The target is the Photosystem II reaction center Psb28 protein.

Target sequence: MAVIQFIQGVNEDVIPDVRLTRSRDGSTGTATFRFANPKVLEAQTTNKGTITGMYLVDEEGELVTRDVNARFVNGKPQGIEAVYIMQSKEDWDRFMRFMERYSEDNGLTFTKANST

Starting nanobody, numbered sequentially along the chain: EVQLVESGGGVVQPGGSLRLSCAASGFDFDFRFMFWYRQAAGIERELIASITPRDRANYVDSVKGRFTISRDNSENTMYLQMNSLRAEDTGLYYCASPKEIVFSGRYVEMDYWGQGTLVTVSS

Computed backbone of the complex, before any changes:
Amino acid sequence: MAVIQFIQGVNEDVIPDVRLTRSRDGSTGTATFRFANPKVLEAQTTNKGTITGMYLVDEEGELVTRDVNARFVNGKPQGIEAVYIMQSKEDWDRFMRFMERYSEDNGLTFTKANST
Amino acid sequence: EVQLVESGGGVVQPGGSLRLSCAASGFDFDFRFMFWYRQAAGIERELIASITPRDRANYVDSVKGRFTISRDNSENTMYLQMNSLRAEDTGLYYCASPKEIVFSGRYVEMDYWGQGTLVTVSS
Repeated sequence: MAVIQFIQGVNEDVIPDVRLTRSRDGSTGTATFRFANPKVLEAQTTNKGTITGMYLVDEEGELVTRDVNARFVNGKPQGIEAVYIMQSKEDWDRFMRFMERYSEDNGLTFTKANST
Repeated sequence: EVQLVESGGGVVQPGGSLRLSCAASGFDFDFRFMFWYRQAAGIERELIASITPRDRANYVDSVKGRFTISRDNSENTMYLQMNSLRAEDTGLYYCASPKEIVFSGRYVEMDYWGQGTLVTVSS
């Protein structure tokens, strides 16, 4: 089971888009997570603690980033953007194992979208 | 400049097999999600298979169990092994990749396309 949390112990059920970039020399990589209307921003969820980061939790343990920014429009929550940085091939491989587990558990596969 | 070049198409009988190749250059292939599409006459291109940088494959139902996607990152090449071919498999086969490297629950538009290789299944 692979899950994403913004408050430890509280699973975020909204599925993000995750974009990966790699530095020109290949020594670092960046994963940018974008959540639209994540549940952690709802009033009921904020009573369970403060957002302290983004936690990527699977059977191997926990990956953490503190680079987490909430987005508000007209005082209403719209999204979260979180940035996770990989500084080695080992970091990259570990992150990719999490993403593959999370994708399988949550149906993040490429399919032709049916608008209806 | 990114280039994707398909090869291996041809004419085969129903029940036959073909192996397609997609040679890639001009990008960091070992980092990329790669895709096979096909297009039969008179219809839109359809996704048939995808493969992650770590060799995780996905298939549409119509080819599942008959087609196998694979990749060789040391050769910057993706493959599609097509077995038990049927007349409805006839079409132009394309490899493709998006410009961004993404995981998404939505269809992701492909930015890089090959020219295609023709597969004809006829008796």

All structures here are modeled, so every effect on binding is a prediction rather than a measurement.

## Mutant 1: S104T, G105R

In the binder's CDR3, Ser104 hydrogen-bonds to target Asp17, while Gly105 only grazes target Asp17 and Leu108. Together the substitutions are predicted to boost binding, and this mutant becomes the template. Thr104 keeps the hydrogen bond and Arg105 rests against target Ile15 and Leu108, although binder Glu100 loses its packing against target Arg19. The long arginine stem may cover nonpolar surface that glycine cannot reach, but either substitution could contribute.

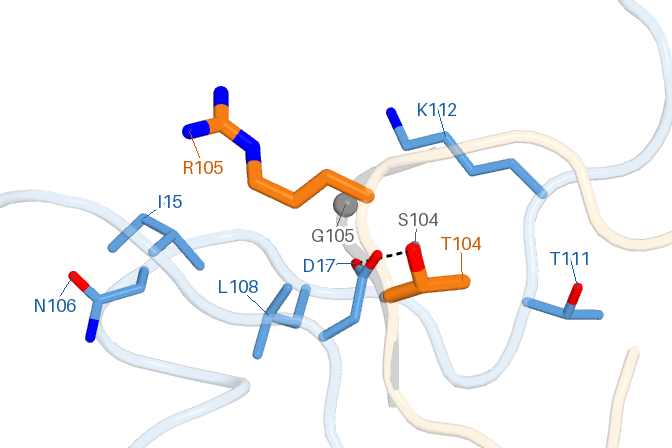
S104T and G105R, with old side chains in gray, new ones in orange, and target residues including Ile15, Asp17 and Leu108 in blue. Throughout, dashed lines are the polar contacts of just the one model drawn; the text follows the consensus of the predictions, so the two can differ.

## Mutant 2: D28N

Asp28, in CDR1, has no lasting contact with the target. Swapping its acid for an amide is expected to reduce affinity sharply, so the template stands. The mutant cannot be placed reliably on the target, and the contacts do not explain why.

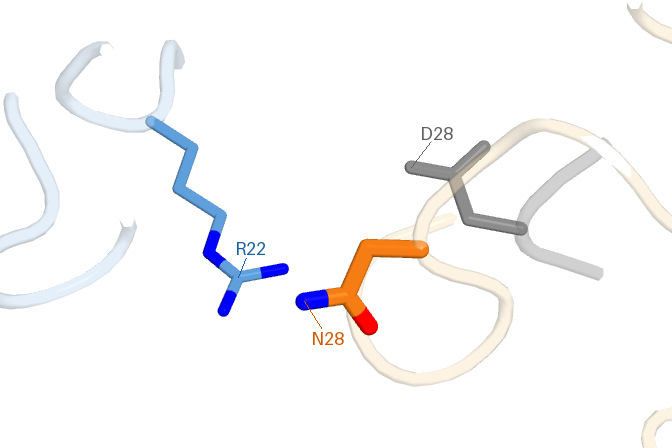
D28N, shown with target Arg22.

## Mutant 3: E100Y

Binder Glu100, in CDR3, forms a salt bridge with target Arg19. Tyrosine here is predicted to diminish binding and is not kept. Its ring lies against Arg19, but neutral packing probably cannot make up for the lost charge pair.

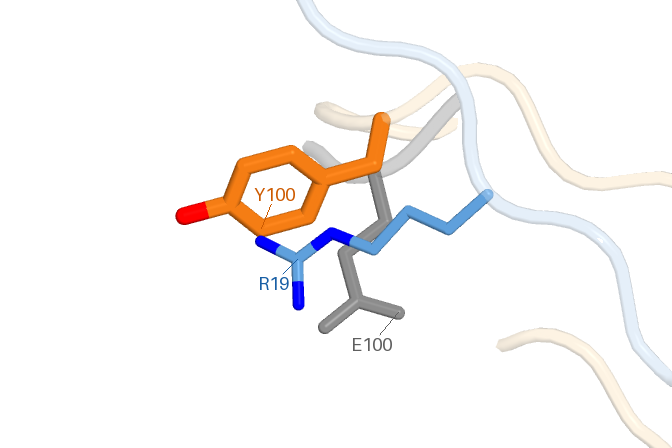
E100Y beside target Arg19.

## Mutant 4: R106S, V108P

In CDR3, Arg106 pairs with target Asp17, and Val108 leans on target Thr111. This combination is predicted to be damaging and is dropped. Ser106 makes no persistent contact, Pro108 meets target Phe110, and binder Asp30 gains a salt bridge to target Arg22. Losing the Asp17 pairing may outweigh that gain, though proline could also strain the loop.

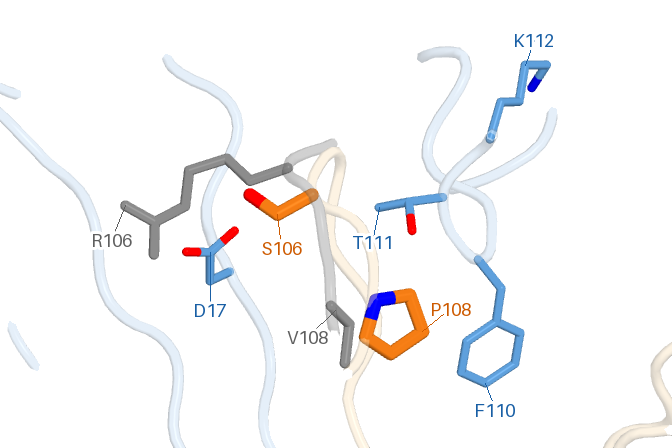
R106S and V108P with target Asp17, Phe110, Thr111 and Lys112.

## Mutant 5: I101V, Y107P

CDR3 Ile101 touches target Leu20 through both its side chain and a backbone hydrogen bond, while Tyr107 rests on target Ala113. The pair is expected to enhance affinity, and both substitutions enter the template. Val101 preserves both Leu20 interactions, and Pro107 only brushes target Lys112 and Asn114. In CDR1, Asp30 gains a salt bridge to target Arg22, and Phe31 reaches target Leu20 and Thr21. A trimmer, stiffer CDR3 may let CDR1 settle against the target strand.

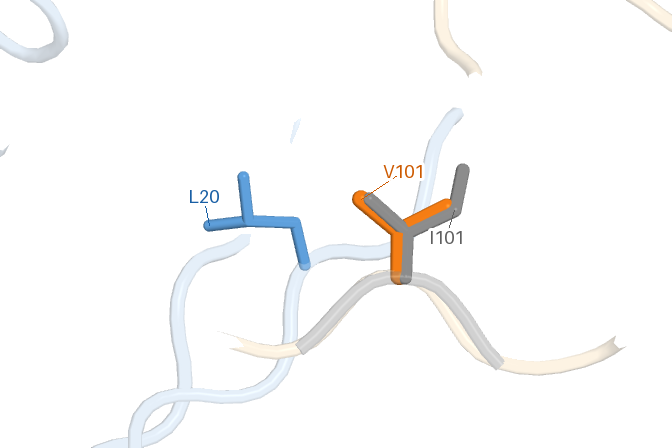
I101V against target Leu20.

## Mutant 6: D30S, T104A

Binder Asp30 holds the new salt bridge to target Arg22. Binder Thr104 hydrogen-bonds to target Asp17 and, backbone to backbone, to target Thr109. A large reduction in affinity is expected, and the template is unchanged. No dependable binding geometry emerges. Removing polar anchors from both ends of the target strand is a plausible cause, though their shares cannot be separated.

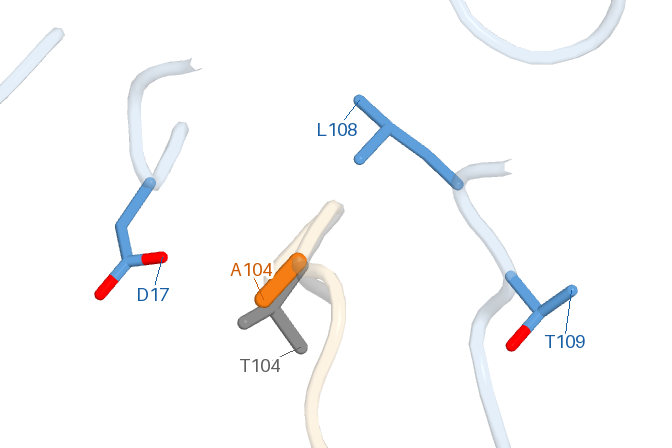
T104A with target Asp17, Leu108 and Thr109.

## Mutant 7: D28E, V108T

Both binder residues are peripheral, with Asp28 skimming target Arg22 and Val108 skimming target Lys112. The substitutions are predicted to diminish binding severely, so neither is retained. The modeled complex is uncertain, and such faint original contacts offer no explanation.

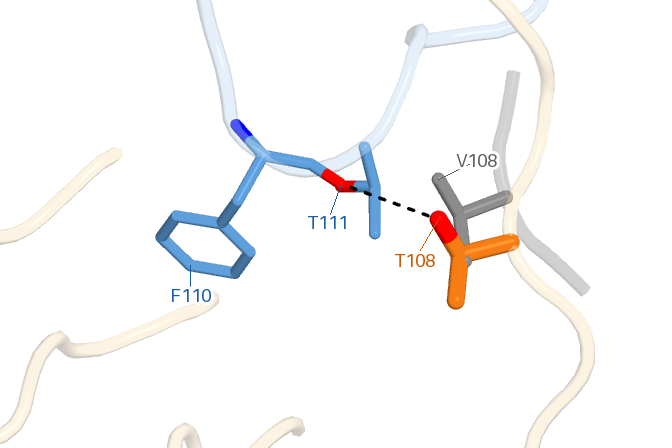
V108T near target Phe110 and Thr111.

## Mutant 8: E100Y, T104N

Binder Glu100 pairs with target Arg19, and binder Thr104 bonds to target Asp17 and Thr109. This mutant is predicted to be highly damaging and is set aside. It finds no convincing position on the target. E100Y was already unfavorable alone in an earlier template, and asparagine may compound the loss by disturbing the hydrogen bonding near Asp17.

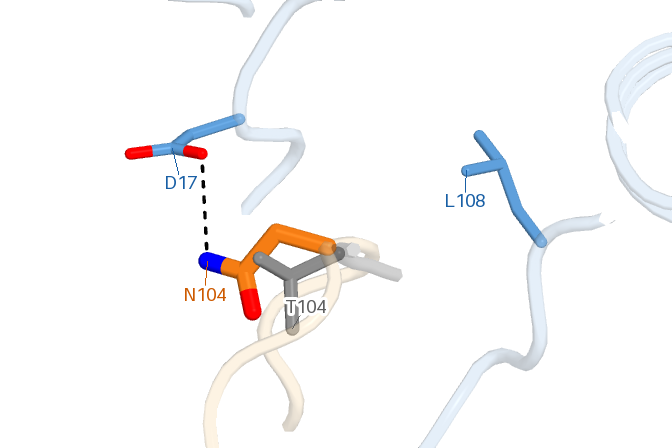
T104N with target Asp17 and Leu108.

## Mutant 9: F33V, F103N

CDR1 Phe33 contacts target Phe110. CDR3 Phe103 bonds to the backbone of target Val18 and sets its ring among target Val18, Leu20, Met96 and Met99. Replacing both rings is expected to reduce affinity greatly, and the template keeps them. The mutant's placement is unresolved. A small, polar asparagine likely suits the hydrophobic patch between strand and helix poorly, although F33V may add to the loss.

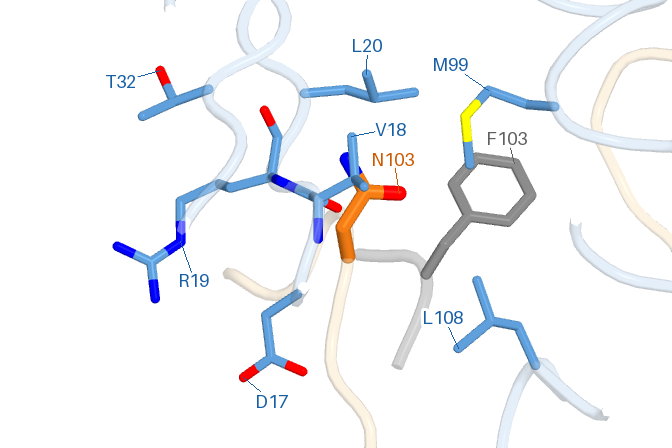
F103N laid onto the template's pose, with target residues including Val18, Leu20 and Met99.

## Mutant 10: V102I

Val102, in CDR3, lies against target Arg19. Isoleucine is predicted to be advantageous and joins the template. It touches both Asp17 and Arg19 of the target and makes a backbone hydrogen bond to target Thr109, while binder Arg54 gains a salt bridge to target Asp93. The extra carbon probably fills space along the strand while preserving the beta branching that suits an extended backbone.

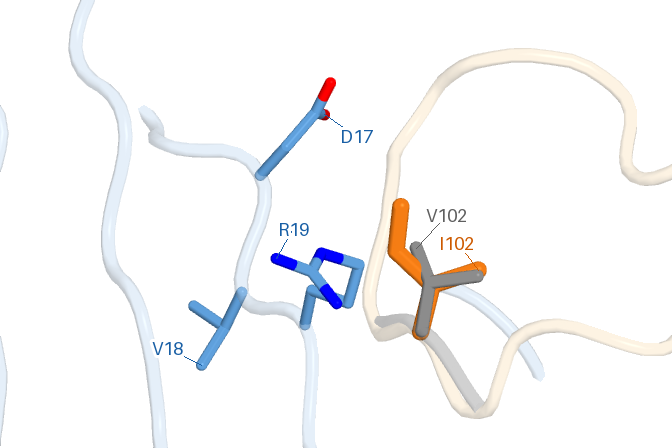
V102I alongside target Asp17, Val18 and Arg19.

## Mutant 11: F33P, R54L

Binder Phe33 rests on target Phe110. CDR2 Arg54 bridges to Asp93 and Glu100 on the target helix and lies against Met96 and Glu100, close to the like charge of target Arg97. The pair is predicted to diminish binding and is not adopted. Pro33 still meets Phe110 and Leu54 retains the helix packing, but both salt bridges vanish, as does one between binder Arg56 and target Glu100. Lost charge pairing is the likeliest cost.

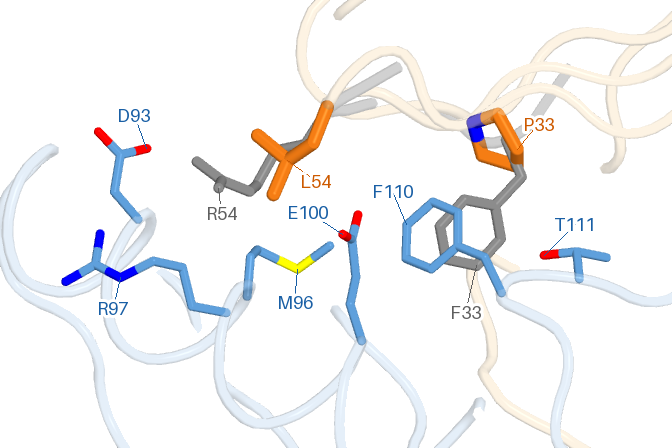
R54L and F33P with target residues including Asp93, Met96, Glu100 and Phe110.

## Mutant 12: D30E, R106Y

Binder Asp30 and Arg106 form salt bridges with target Arg22 and Asp17, respectively. Reduced affinity is expected, so the template stays. Glu30 maintains its bridge, whereas Tyr106 makes only glancing contact with target Asp17 and Thr111. Binder Arg54 also loses its bridge to target Asp93 and its packing against target Glu100, and binder Phe103 leaves target Leu108. As in mutant 4, removing the positive charge beside Asp17 may be responsible, though neither mutant isolates it.

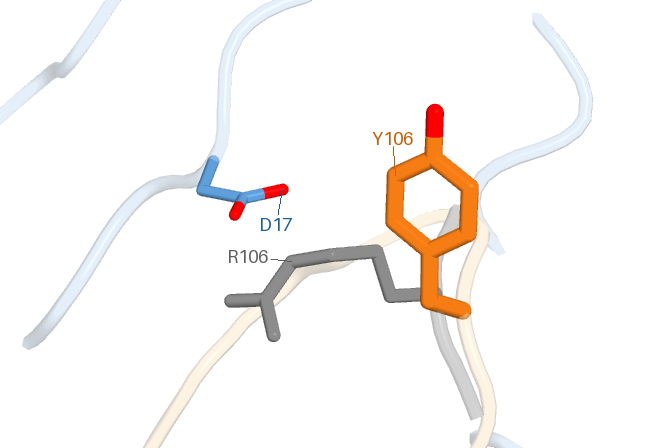
R106Y next to target Asp17.

## Mutant 13: R54K, V101E

Binder Arg54 spans target Asp93 and Glu100, while binder Val101 sits against target Leu20 and bonds to its backbone. These substitutions are predicted to be severely damaging and are discarded. No trustworthy complex is obtained. Glutamate would put a charge against a hydrophobic leucine, and lysine may be less able than arginine to engage both acids.

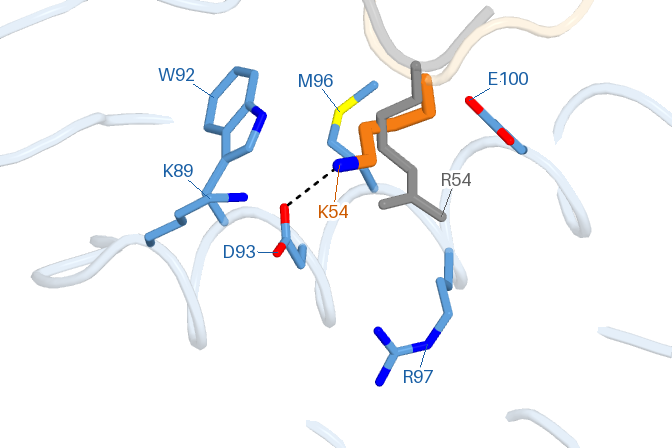
R54K with target residues including Asp93, Met96, Arg97 and Glu100.

## Mutant 14: D30G, F31Y

In CDR1, Asp30 pairs with target Arg22, and Phe31 nestles among target Leu20, Thr21, Arg22 and Trp92. The mutant is expected to reduce affinity substantially and goes no further. Gly30 loses hold of the target, Tyr31 retains only Arg22 and Trp92, and binder Phe103 parts from target Leu108. The missing salt bridge and the added hydroxyl may together loosen CDR1 from the strand.

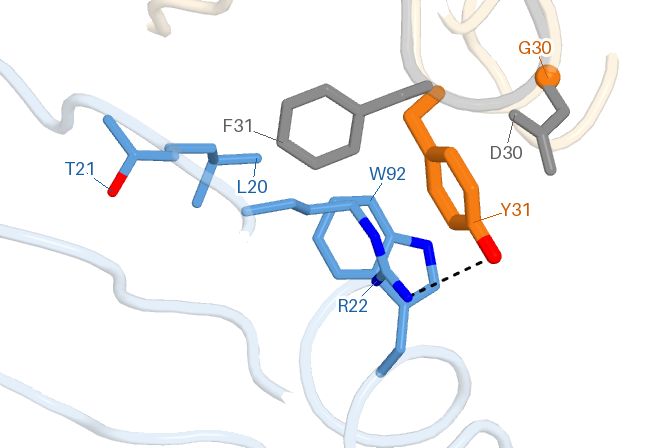
D30G and F31Y with target Leu20, Thr21, Arg22 and Trp92.

## Mutant 15: F35L

CDR1 Phe35 touches target Phe110. Leucine is predicted to be tolerated, with essentially no change in binding, and the template retains phenylalanine. Leu35 still reaches Phe110. Binder Leu47, Asn58 and Val60 pick up target Phe110, Thr109 and Thr111, respectively, while packing is lost between binder Thr52 and target Phe110 and between binder Arg54 and target Glu100. The gains and losses seem to cancel, suggesting that an aromatic ring is optional here.

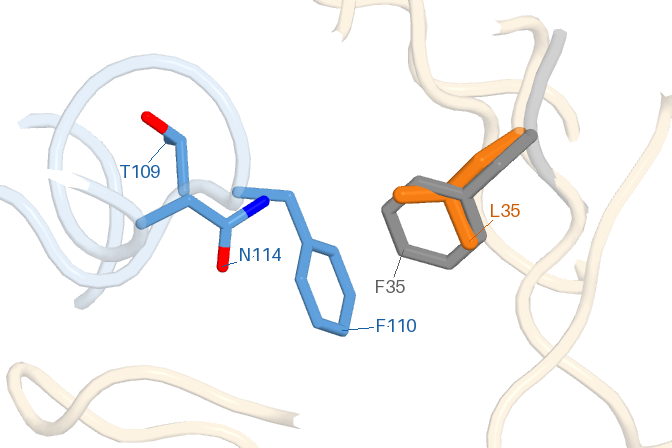
F35L with target Thr109, Phe110 and Asn114.

## Mutant 16: R56Y, V101W

CDR2 Arg56 lies against target Glu100 and forms a salt bridge with it, and binder Val101 adjoins target Leu20. Binding is predicted to diminish steeply, leaving the template as it is. The model gives no clear arrangement of the two proteins. Tryptophan may be too bulky where the backbones pair, and tyrosine removes a charge facing the helix.

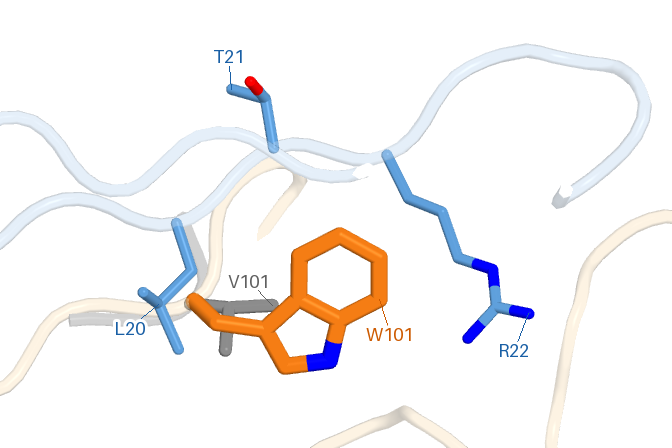
V101W with target Leu20, Thr21 and Arg22.

## Mutant 17: D28Y, F31M

Binder Asp28 scarcely reaches target Arg22, while binder Phe31 contacts target Leu20, Thr21, Arg22 and Trp92. The combination is predicted to be damaging and is not carried forward. Tyr28 rests on target Arg22 and Gly26 and hydrogen-bonds to the backbones of target Arg24 and Gly26, and Met31 keeps the partners of Phe31. These contacts do not explain the decline, although flexible methionine may fit less snugly than a ring.

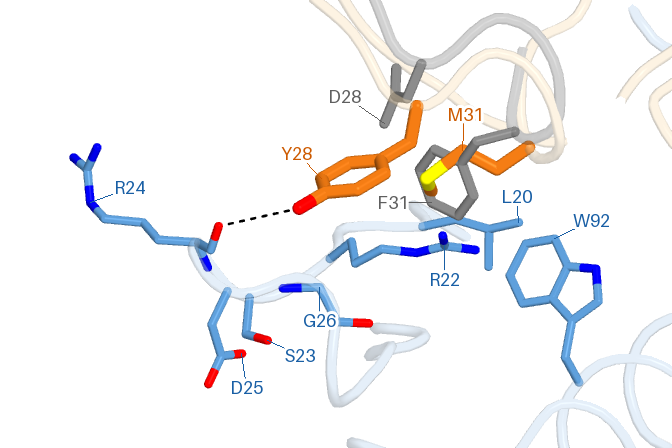
D28Y and F31M with target residues including Leu20, Arg22, Arg24, Gly26 and Trp92.

## Mutant 18: F33P, P98A

CDR1 Phe33 leans on target Phe110, and CDR3 Pro98 has no consistent target contact. Together the substitutions are predicted to boost binding, and both are kept. Pro33 touches target Phe110 and Thr111, while Ala98 just grazes Thr111. Binder Phe35 now meets target Ala113, and framework Tyr37 and Leu47 hydrogen-bond to the backbones of target Asn114 and Ser115, respectively. The pair may make room for the target's C-terminal tail to lie along the nanobody. Neither substitution is isolated, but the result makes R54L the likelier liability in mutant 11.

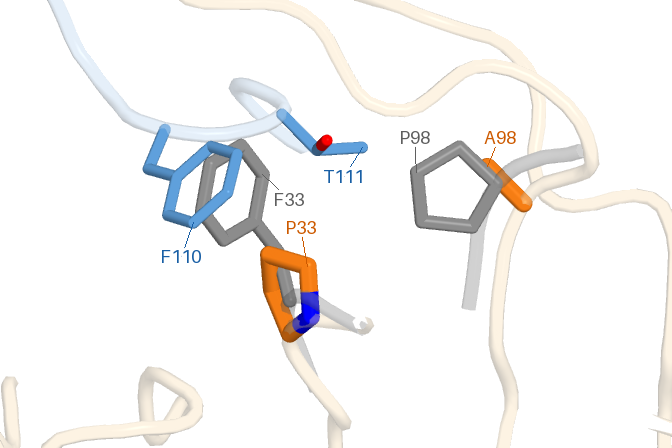
F33P and P98A with target Phe110 and Thr111.

## What the predictions favor

Mutant 18 is the best design overall and is expected to bind far better than the starting nanobody. It carries F33P, P98A, I101V, V102I, S104T, G105R and Y107P.

Final sequence: EVQLVESGGGVVQPGGSLRLSCAASGFDFDFRPMFWYRQAAGIERELIASITPRDRANYVDSVKGRFTISRDNSENTMYLQMNSLRAEDTGLYYCASAKEVIFTRRPVEMDYWGQGTLVTVSS

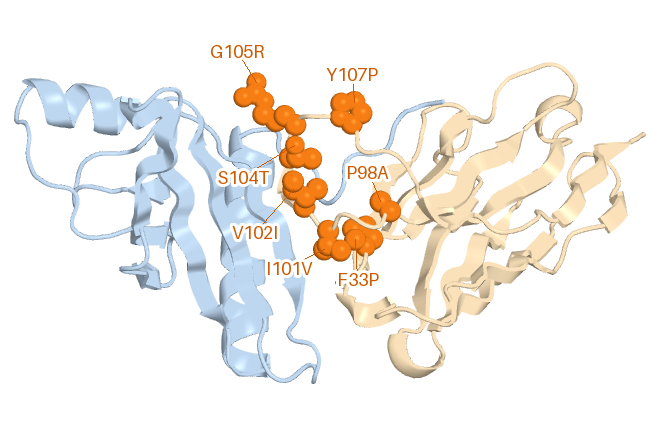
The whole final complex, with the target in pale blue, the binder in pale orange and side chains that differ from the start as orange spheres.

The predictions favor a CDR3 that pairs its backbone with the target strand at Val18 and Leu20. Its central side chains are hydrophobic: compact Val101, slightly larger Ile102, and Phe103 reaching toward target Met96 and Met99. Binder Phe31 extends this packing to target Trp92, and binder Thr104 supplies a hydroxyl near target Asp17.

Around that core, the models prefer complementary charges. Binder Asp30 and Glu100 face target Arg22 and Arg19, binder Arg106 faces target Asp17, and binder Arg54 and Arg56 meet the target helix's Asp93, Glu100 and Glu104. The target's tail lies against nonpolar binder residues, including Pro33, Phe35 and Leu47.

Although much of the evidence comes from paired substitutions, the predictions argue against removing those salt bridges, putting charge or great bulk at binder position 101, or replacing Phe31 or Phe103. They also favor keeping binder Thr104 over alanine or asparagine, and leaving binder Asp28 alone, since every mutant that changes it fares worse despite its minimal contact with the target.